Interviewer: The target is the reductase component of 4-hydroxyphenylacetate 3-monooxygenase from Roseobacteraceae.

Its sequence is: MVTIDTFRAALAELAAGVNIVTTQLDGERRGITATAVTSVCAEPATILACTNMNTGTYAMIRDAGVFAVNILGGDDRAVAETFAGRGGVTGDARFETGHWRHGDALGLPVLAGATSLECEVAEIVTSGTHAVIFGHVKGASIQGIAPLVYHAGGFRGLTDMKLAS

The starting minibinder, 82 residues long, is: GVEDAEFEVPEESLQAPLRAARDAMAEKVGDEAVRIKLLKKKDGENFARYFLVTLASGKKYHVKVFKRDGRAFVHIERIPDN

Co-folded model of the target and the binder:
């Protein structure tokens, strides 16, 4: 096995979009900042998110069977930090940062102004401390904003670049 | 352990069928689930959710959460080892 330090150093090279994974159950909301989100396939429309099983967000996704992915824009750094636990903010109080609405497909917490995907849980596979949560996308809201990126231990905005032809 | 069991659950379990499946497995079998997959679903009067549950031991179960005659049930069936 590679050492933890080598693993973390290698993964720091992998630029990743920053997301908030959210859910709700019985009138309560939960959410957590995540970079481990990716598409799986288009048919059926499927994504996955990896979450720490020791979080209230994971427990609620497991119980509710639904979750949303909120793809953060470059101006959403404060949201990313709050939902990562900055300031010790937990649970529903995290939603005081950012403007949240009910998504159109499943009524899940979605960040106004961000692209969002509302999902039904299709499969959960546990691995070590984390779960891989597969979701079938039931609805999406698309905003077309420049993303917040995590790279080399920091949040970064995407600068203007000439598109490769 | 349990090879085949069916029992009534509260009607509100139909609003959170993944939770109902997990709770039923914990109660009747007691081993930790490491994989839960929704295989099939039906909506309306024939409401049903069919799950494949794999435990840490490697044991596998079909778990059905469903409505019958206006009442909610869970059915657990062990899938034989290869």
């Amino acid at each position: 096995m590679v050492t933890i330090d080598t693993f973390r150093a290698a993964l720091a090279e992998l630029a990743a979009g920053v997301n908030i994974v959210t859910t709700q159950l019985d009138g309560e909301r939960r959410g957590i900042t995540a970079t481990a989100v990716t598409s799986v396939c288009a048919e059926p429309a499927t994504i996955l998110a990896c979450t720490n099983m020791n979080t209230g967000t994971y427990a609620m996704i497991r119980d509710a069977g639904v979750f949303a992915v909120n793809i953060l824009g470059g101006d959403d750094r404060a949201v990313a930090e709050t939902f990562a636990g900055r300031g010790g903010v937990t649970g529903d109080a995290r939603f005081e940062t950012g403007h949240w609405r009910h998504g159109d497909a499943l009524g899940l917490p979605v960040l106004a102004g961000a692209t969002s995907l509302e999902c039904e849980v299709a499969e959960i596979v546990t691995s070590g401390t984390h779960a891989v949560i597969f979701g079938h996308v039931k609805g999406a809201s698309i905003q077309g904003i420049a993303p917040l990126v995590y790279h080399a231990g920091g949040f970064r905005g995407l600068t203007d670049m000439k598109l490769a032809s | 352990g349990v090879e085949d069991a069916e029992f009534e659950v509260p009607e509100e379990s139909l609003q959170a069928p993944l939770r109902a499946a997990r709770d039923a497995m914990a109660e009747k079998v007691g081993d930790e689930a490491v994989r839960i997959k929704l295989l099939k679903k039906k909506d309306g009067e024939n409401f049903a959710r069919y799950f494949l549950v794999t435990l840490a031991s490697g044991k596998k179960y079909h778990v059905k959460v469903f409505k019958r005659d206006g009442r909610a049930f869970v059915h657990i069936e062990r899938i034989p080892d290869n």

What is the site like?

Designer: It is an exposed strand, Glu120 to Thr126, beside a helix carrying Arg62 and Asp63 and a loop carrying Asp26. The binder's second strand pairs with that target strand, while its second helix meets the target helix. Every structure and every effect on binding here comes from a prediction model's view of the interface, not from measurement.

Interviewer: What does the change V34T do?

Designer: Binder Val34, in the pairing strand, hydrogen-bonds through its backbone to target Thr126. The predicted effect is neutral, so the starting design remains the current lead. Threonine keeps those bonds, probably because they depend little on the side chain.

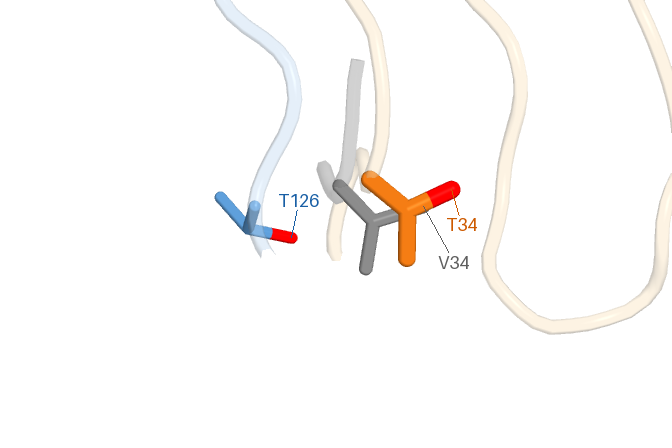
V34T beside target Thr126, with the old side chain gray, the new one orange and target residues blue. Here and below, any dashes link polar atoms that lie close in one sampled model; the text follows the consensus of the predictions, so the two can differ.

Interviewer: And K41T, farther along that strand?

Designer: Binder Lys41 forms a salt bridge with target Glu120, close to the like charge of target Lys138. The predicted effect is negative. The mutant cannot be placed reliably, but losing the bridge is a plausible cause.

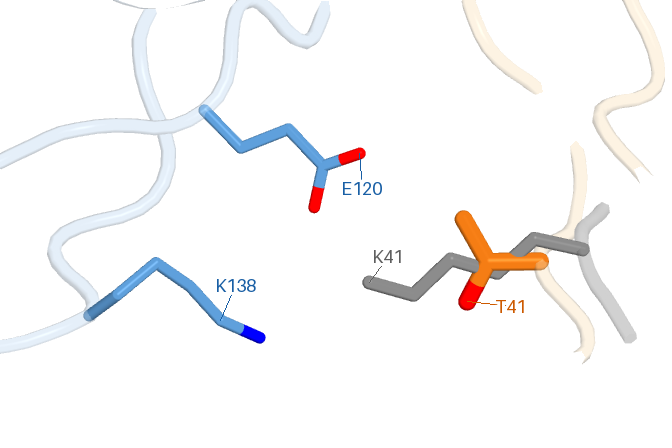
K41T with target Glu120 and Lys138.

Interviewer: What about A16S with R19E?

Designer: Ala16, in a binder loop, grazes target Asp63. Arg19, in the second helix, rests against Asp63 and bridges to target Asp26. Together the changes have a negative predicted effect, leaving no dependable bound arrangement. Glutamate may be repelled by those aspartates, though the pair hides each change's share.

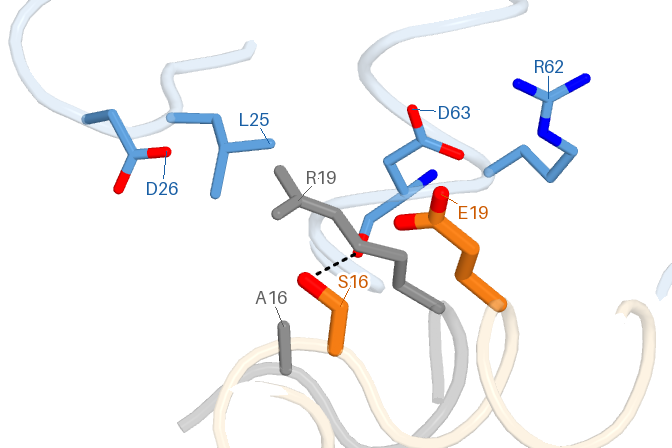
A16S and R19E with target Leu25, Asp26, Arg62 and Asp63.

Interviewer: How about A16K with R22Q?

Designer: Binder Ala16 hardly reaches target Asp63, while helix residue Arg22 presses against target Arg62, a like charge. The predicted effect is strongly positive, making this the current lead. Lys16 lies against Asp63, and Gln22 keeps the Arg62 contact without the charge. Better charge matching at either position could explain it. Elsewhere, binder Arg19 now sits near Arg62, and binder Lys41 is no longer close to target Lys138.

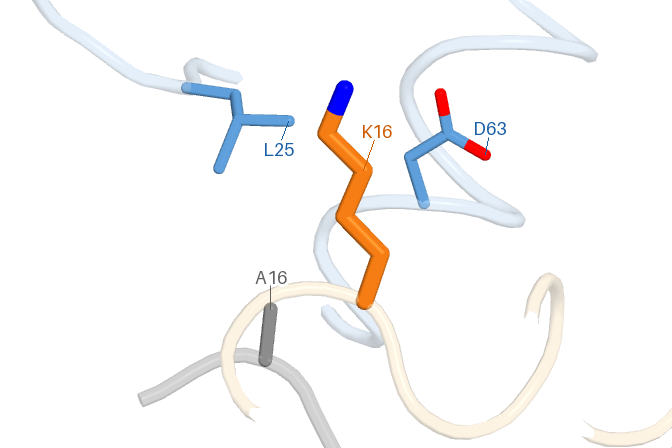
A16K with target Leu25 and Asp63.

Interviewer: What happens with K37L and L38F?

Designer: In the binder strand, Lys37 leans on target Glu123, and Leu38 shares a backbone hydrogen bond with target Ala122. This mutant has a large negative predicted effect. Both contacts survive and Phe38 adds packing on Ala122, but binder Leu18 loses target Ile124, and binder Gln22 loses target Arg62. The new side chains may shift how the helix sits.

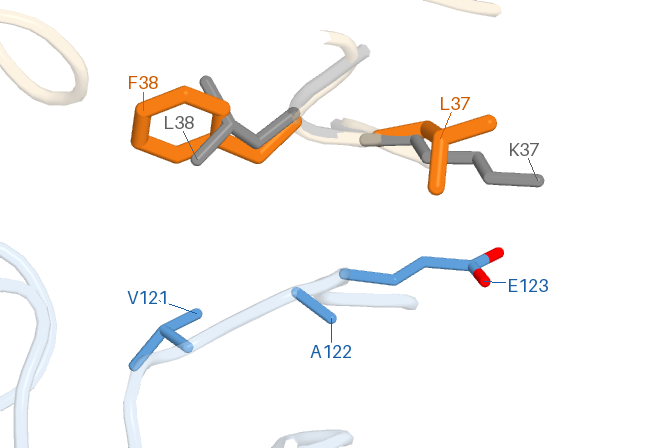
K37L and L38F with target Val121, Ala122 and Glu123.

Interviewer: And Q15R?

Designer: Gln15, in the binder's first helix, only brushes target Asp63. The predicted effect is positive, and Arg15 joins the current lead. It forms a salt bridge with target Asp26, suggesting that a long, positive side chain suits this acidic loop.

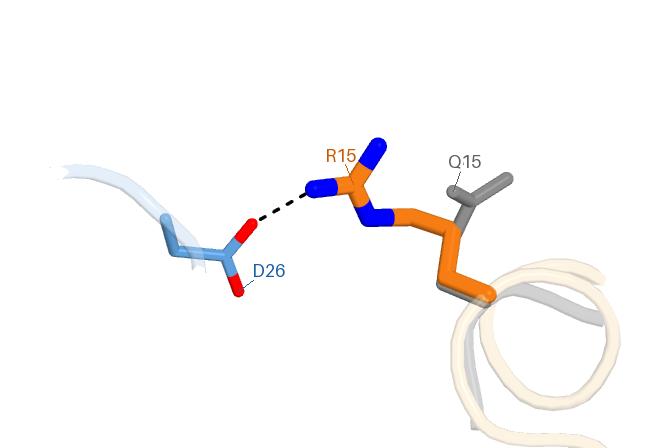
Q15R with target Asp26.

Interviewer: What does I36K do?

Designer: Binder Ile36 pairs backbone to backbone with target Ile124. Here the predicted effect is strongly negative. That bond persists, and binder Arg19 even gains contact with target Asp63, so the contacts don't explain it. Isoleucine's branched, nonpolar side chain may support the strand better than lysine's.

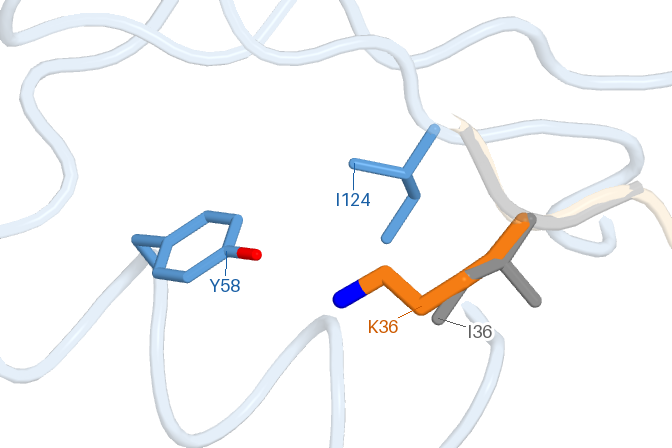
I36K with target Tyr58 and Ile124.

Interviewer: And L18F together with I36P?

Designer: Leu18, in the binder's second helix, nestles against target Arg62 and Ile124, and binder Ile36 bonds to Ile124's backbone. The predicted effect is negative and large, with no trustworthy placement on the target. Proline lacks the backbone amide hydrogen used in strand pairing, making it a suspect, though phenylalanine may contribute.

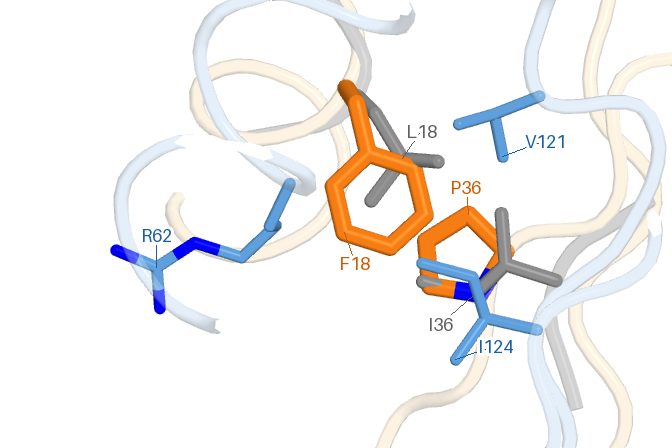
L18F and I36P laid onto the earlier design's pose, with target Arg62, Val121 and Ile124.

Interviewer: What about R35G?

Designer: Binder Arg35 lies across target Glu123 and Val125, forming a salt bridge with the glutamate. The change has a negative predicted effect. Glycine scarcely touches target Ile124 and Val125, so the cost probably reflects lost packing and charge pairing, perhaps with a floppier strand.

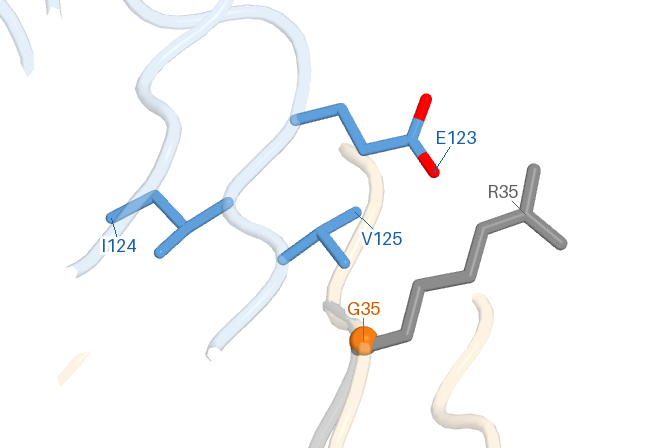
R35G with target Glu123, Ile124 and Val125.

Interviewer: How does R35I with K37Q fare?

Designer: Binder Arg35 and Lys37 both touch target Glu123, with Arg35 supplying the bridge and covering target Val125. The predicted effect comes out negative. Both replacements keep the packing, but the bridge is gone, which suggests that Glu123 favors a positive partner.

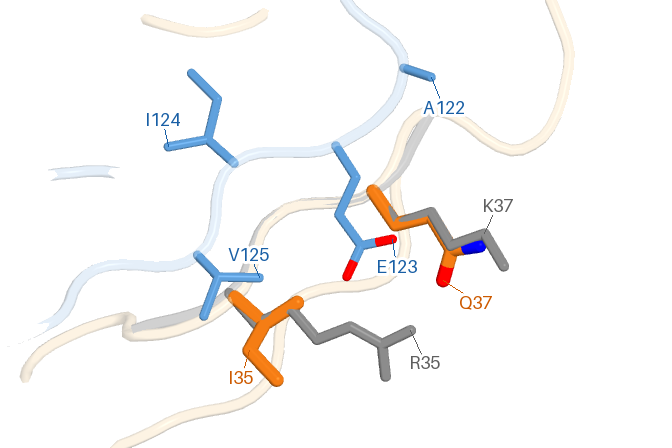
R35I and K37Q with target Ala122 through Val125.

Interviewer: What about R19E alone?

Designer: In the current lead, binder Arg19 bridges to target Asp63 and touches target Arg62 despite their shared charge. A strongly negative effect is predicted. Glu19 sits against Asp63, apparently turning attraction into repulsion, and a new contact between binder Lys16 and target Leu25 does not compensate.

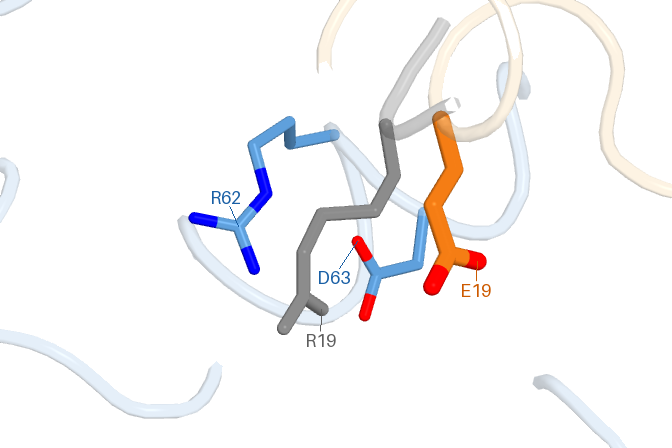
R19E with target Arg62 and Asp63.

Interviewer: And L18I?

Designer: Binder Leu18 touches target Arg62 and Ile124. With a positive predicted effect, this mutant becomes the current lead. Ile18 keeps both contacts and adds target Val121, while binder Gln22 gains a hydrogen bond to Arg62. The different branching seems to seat the helix more snugly.

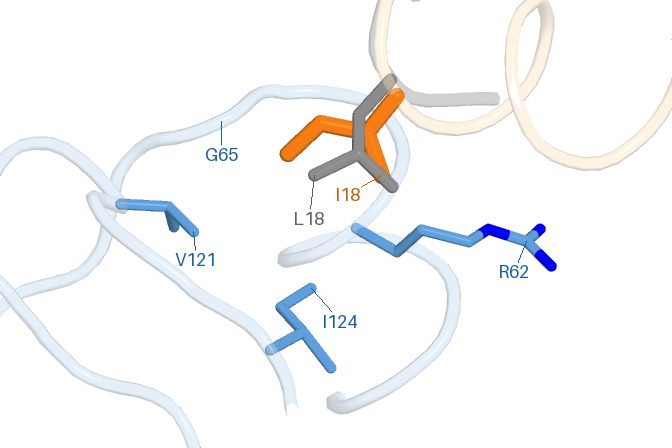
L18I with target Arg62, Gly65, Val121 and Ile124.

Interviewer: What comes of R15Q with R35H?

Designer: Binder Arg15 and Arg35 bridge to target Asp26 and Glu123, respectively. Their joint replacement has a negative predicted effect. Gln15 merely skims target Asp63, His35 hydrogen-bonds to Glu123 and touches target Val125, and binder Val34 loses a hydrogen bond to target Thr126. The missing bridges probably matter, consistent with Q15R's earlier gain, but histidine's share is unclear.

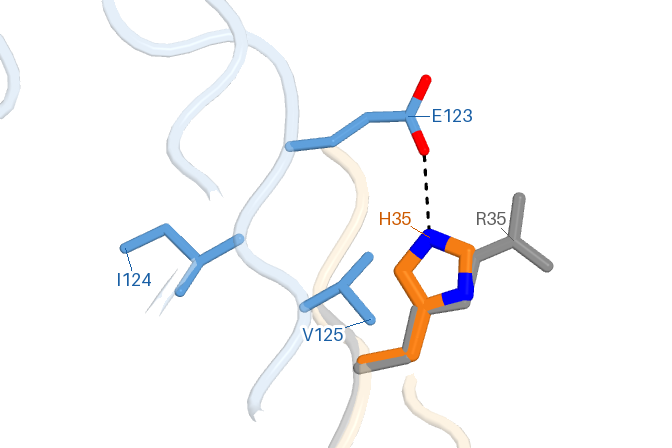
R35H with target Glu123, Ile124 and Val125.

Interviewer: And P17R with K37R?

Designer: Pro17, beginning the binder's second helix, grazes target Asp63, and binder Lys37 rests on target Glu123. The predicted effect is negative for this pair. Arg17 finds no steady partner. Arg37 bridges to Glu123, but binder Lys41 loses its bridge to target Glu120. That trade, or removing proline from the helix start, could be responsible.

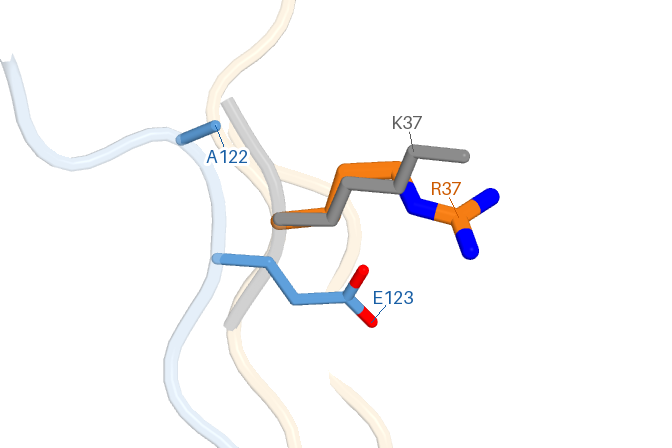
K37R with target Ala122 and Glu123.

Interviewer: What about I18W with K37R?

Designer: Binder Ile18 contacts target Arg62, Val121 and Ile124, and binder Lys37 contacts target Glu123. The predicted effect is about neutral, so the current lead stands. Trp18 additionally reaches target Ala122 and Glu123, and Arg37 touches Glu123 without bridging. Binder Gln22 loses its hold on Arg62, perhaps offsetting the wider packing.

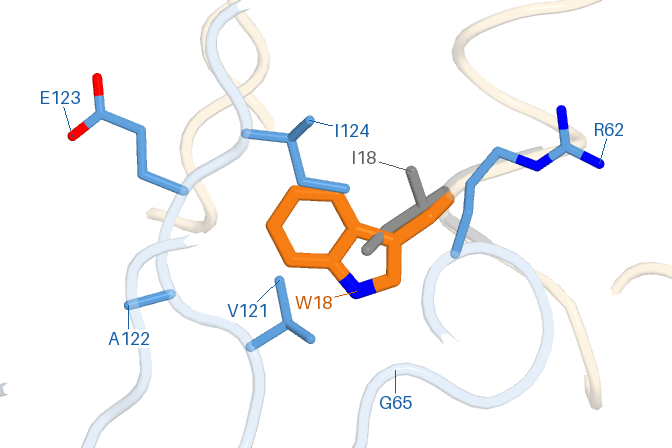
I18W with target Arg62, Gly65 and Val121 through Ile124.

Interviewer: Which design is best overall?

Designer: The one carrying Q15R, A16K, L18I and R22Q. Their combined predicted effect is strongly positive, and the interface is modelled with confidence.

Its sequence is: GVEDAEFEVPEESLRKPIRAAQDAMAEKVGDEAVRIKLLKKKDGENFARYFLVTLASGKKYHVKVFKRDGRAFVHIERIPDN

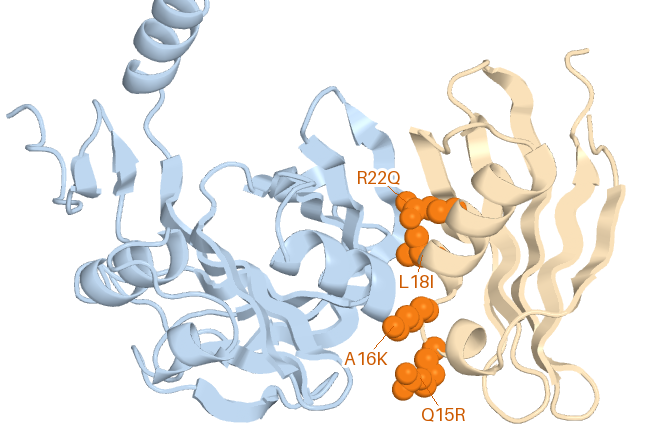
The final complex, with the target pale blue, the binder pale orange and side chains that differ from the start as orange spheres.

Interviewer: So what does this target want from a binder?

Designer: The predictions favor a strand whose backbone at positions 34, 36 and 38 pairs with target Thr126, Ile124 and Ala122. Position 34 accepts valine or threonine, while 36 does best as isoleucine among the residues tried.

They also favor positive side chains facing the target's acids: binder Arg15 at Asp26, Lys16 and Arg19 at Asp63, Arg35 and Lys37 at Glu123, and Lys41 at Glu120. Beside target Arg62, they prefer nonpolar isoleucine at binder position 18 and a neutral, hydrogen-bonding glutamine at 22. The evidence for positions 16, 22 and 37 comes only from paired changes.

They argue against an acid at 19, lysine and probably proline at 36, stripping the charge from 35 or 41, and combining Leu37 with Phe38. Extra contact brings no predicted gain in the mutants where the helix loses Gln22's grip on Arg62.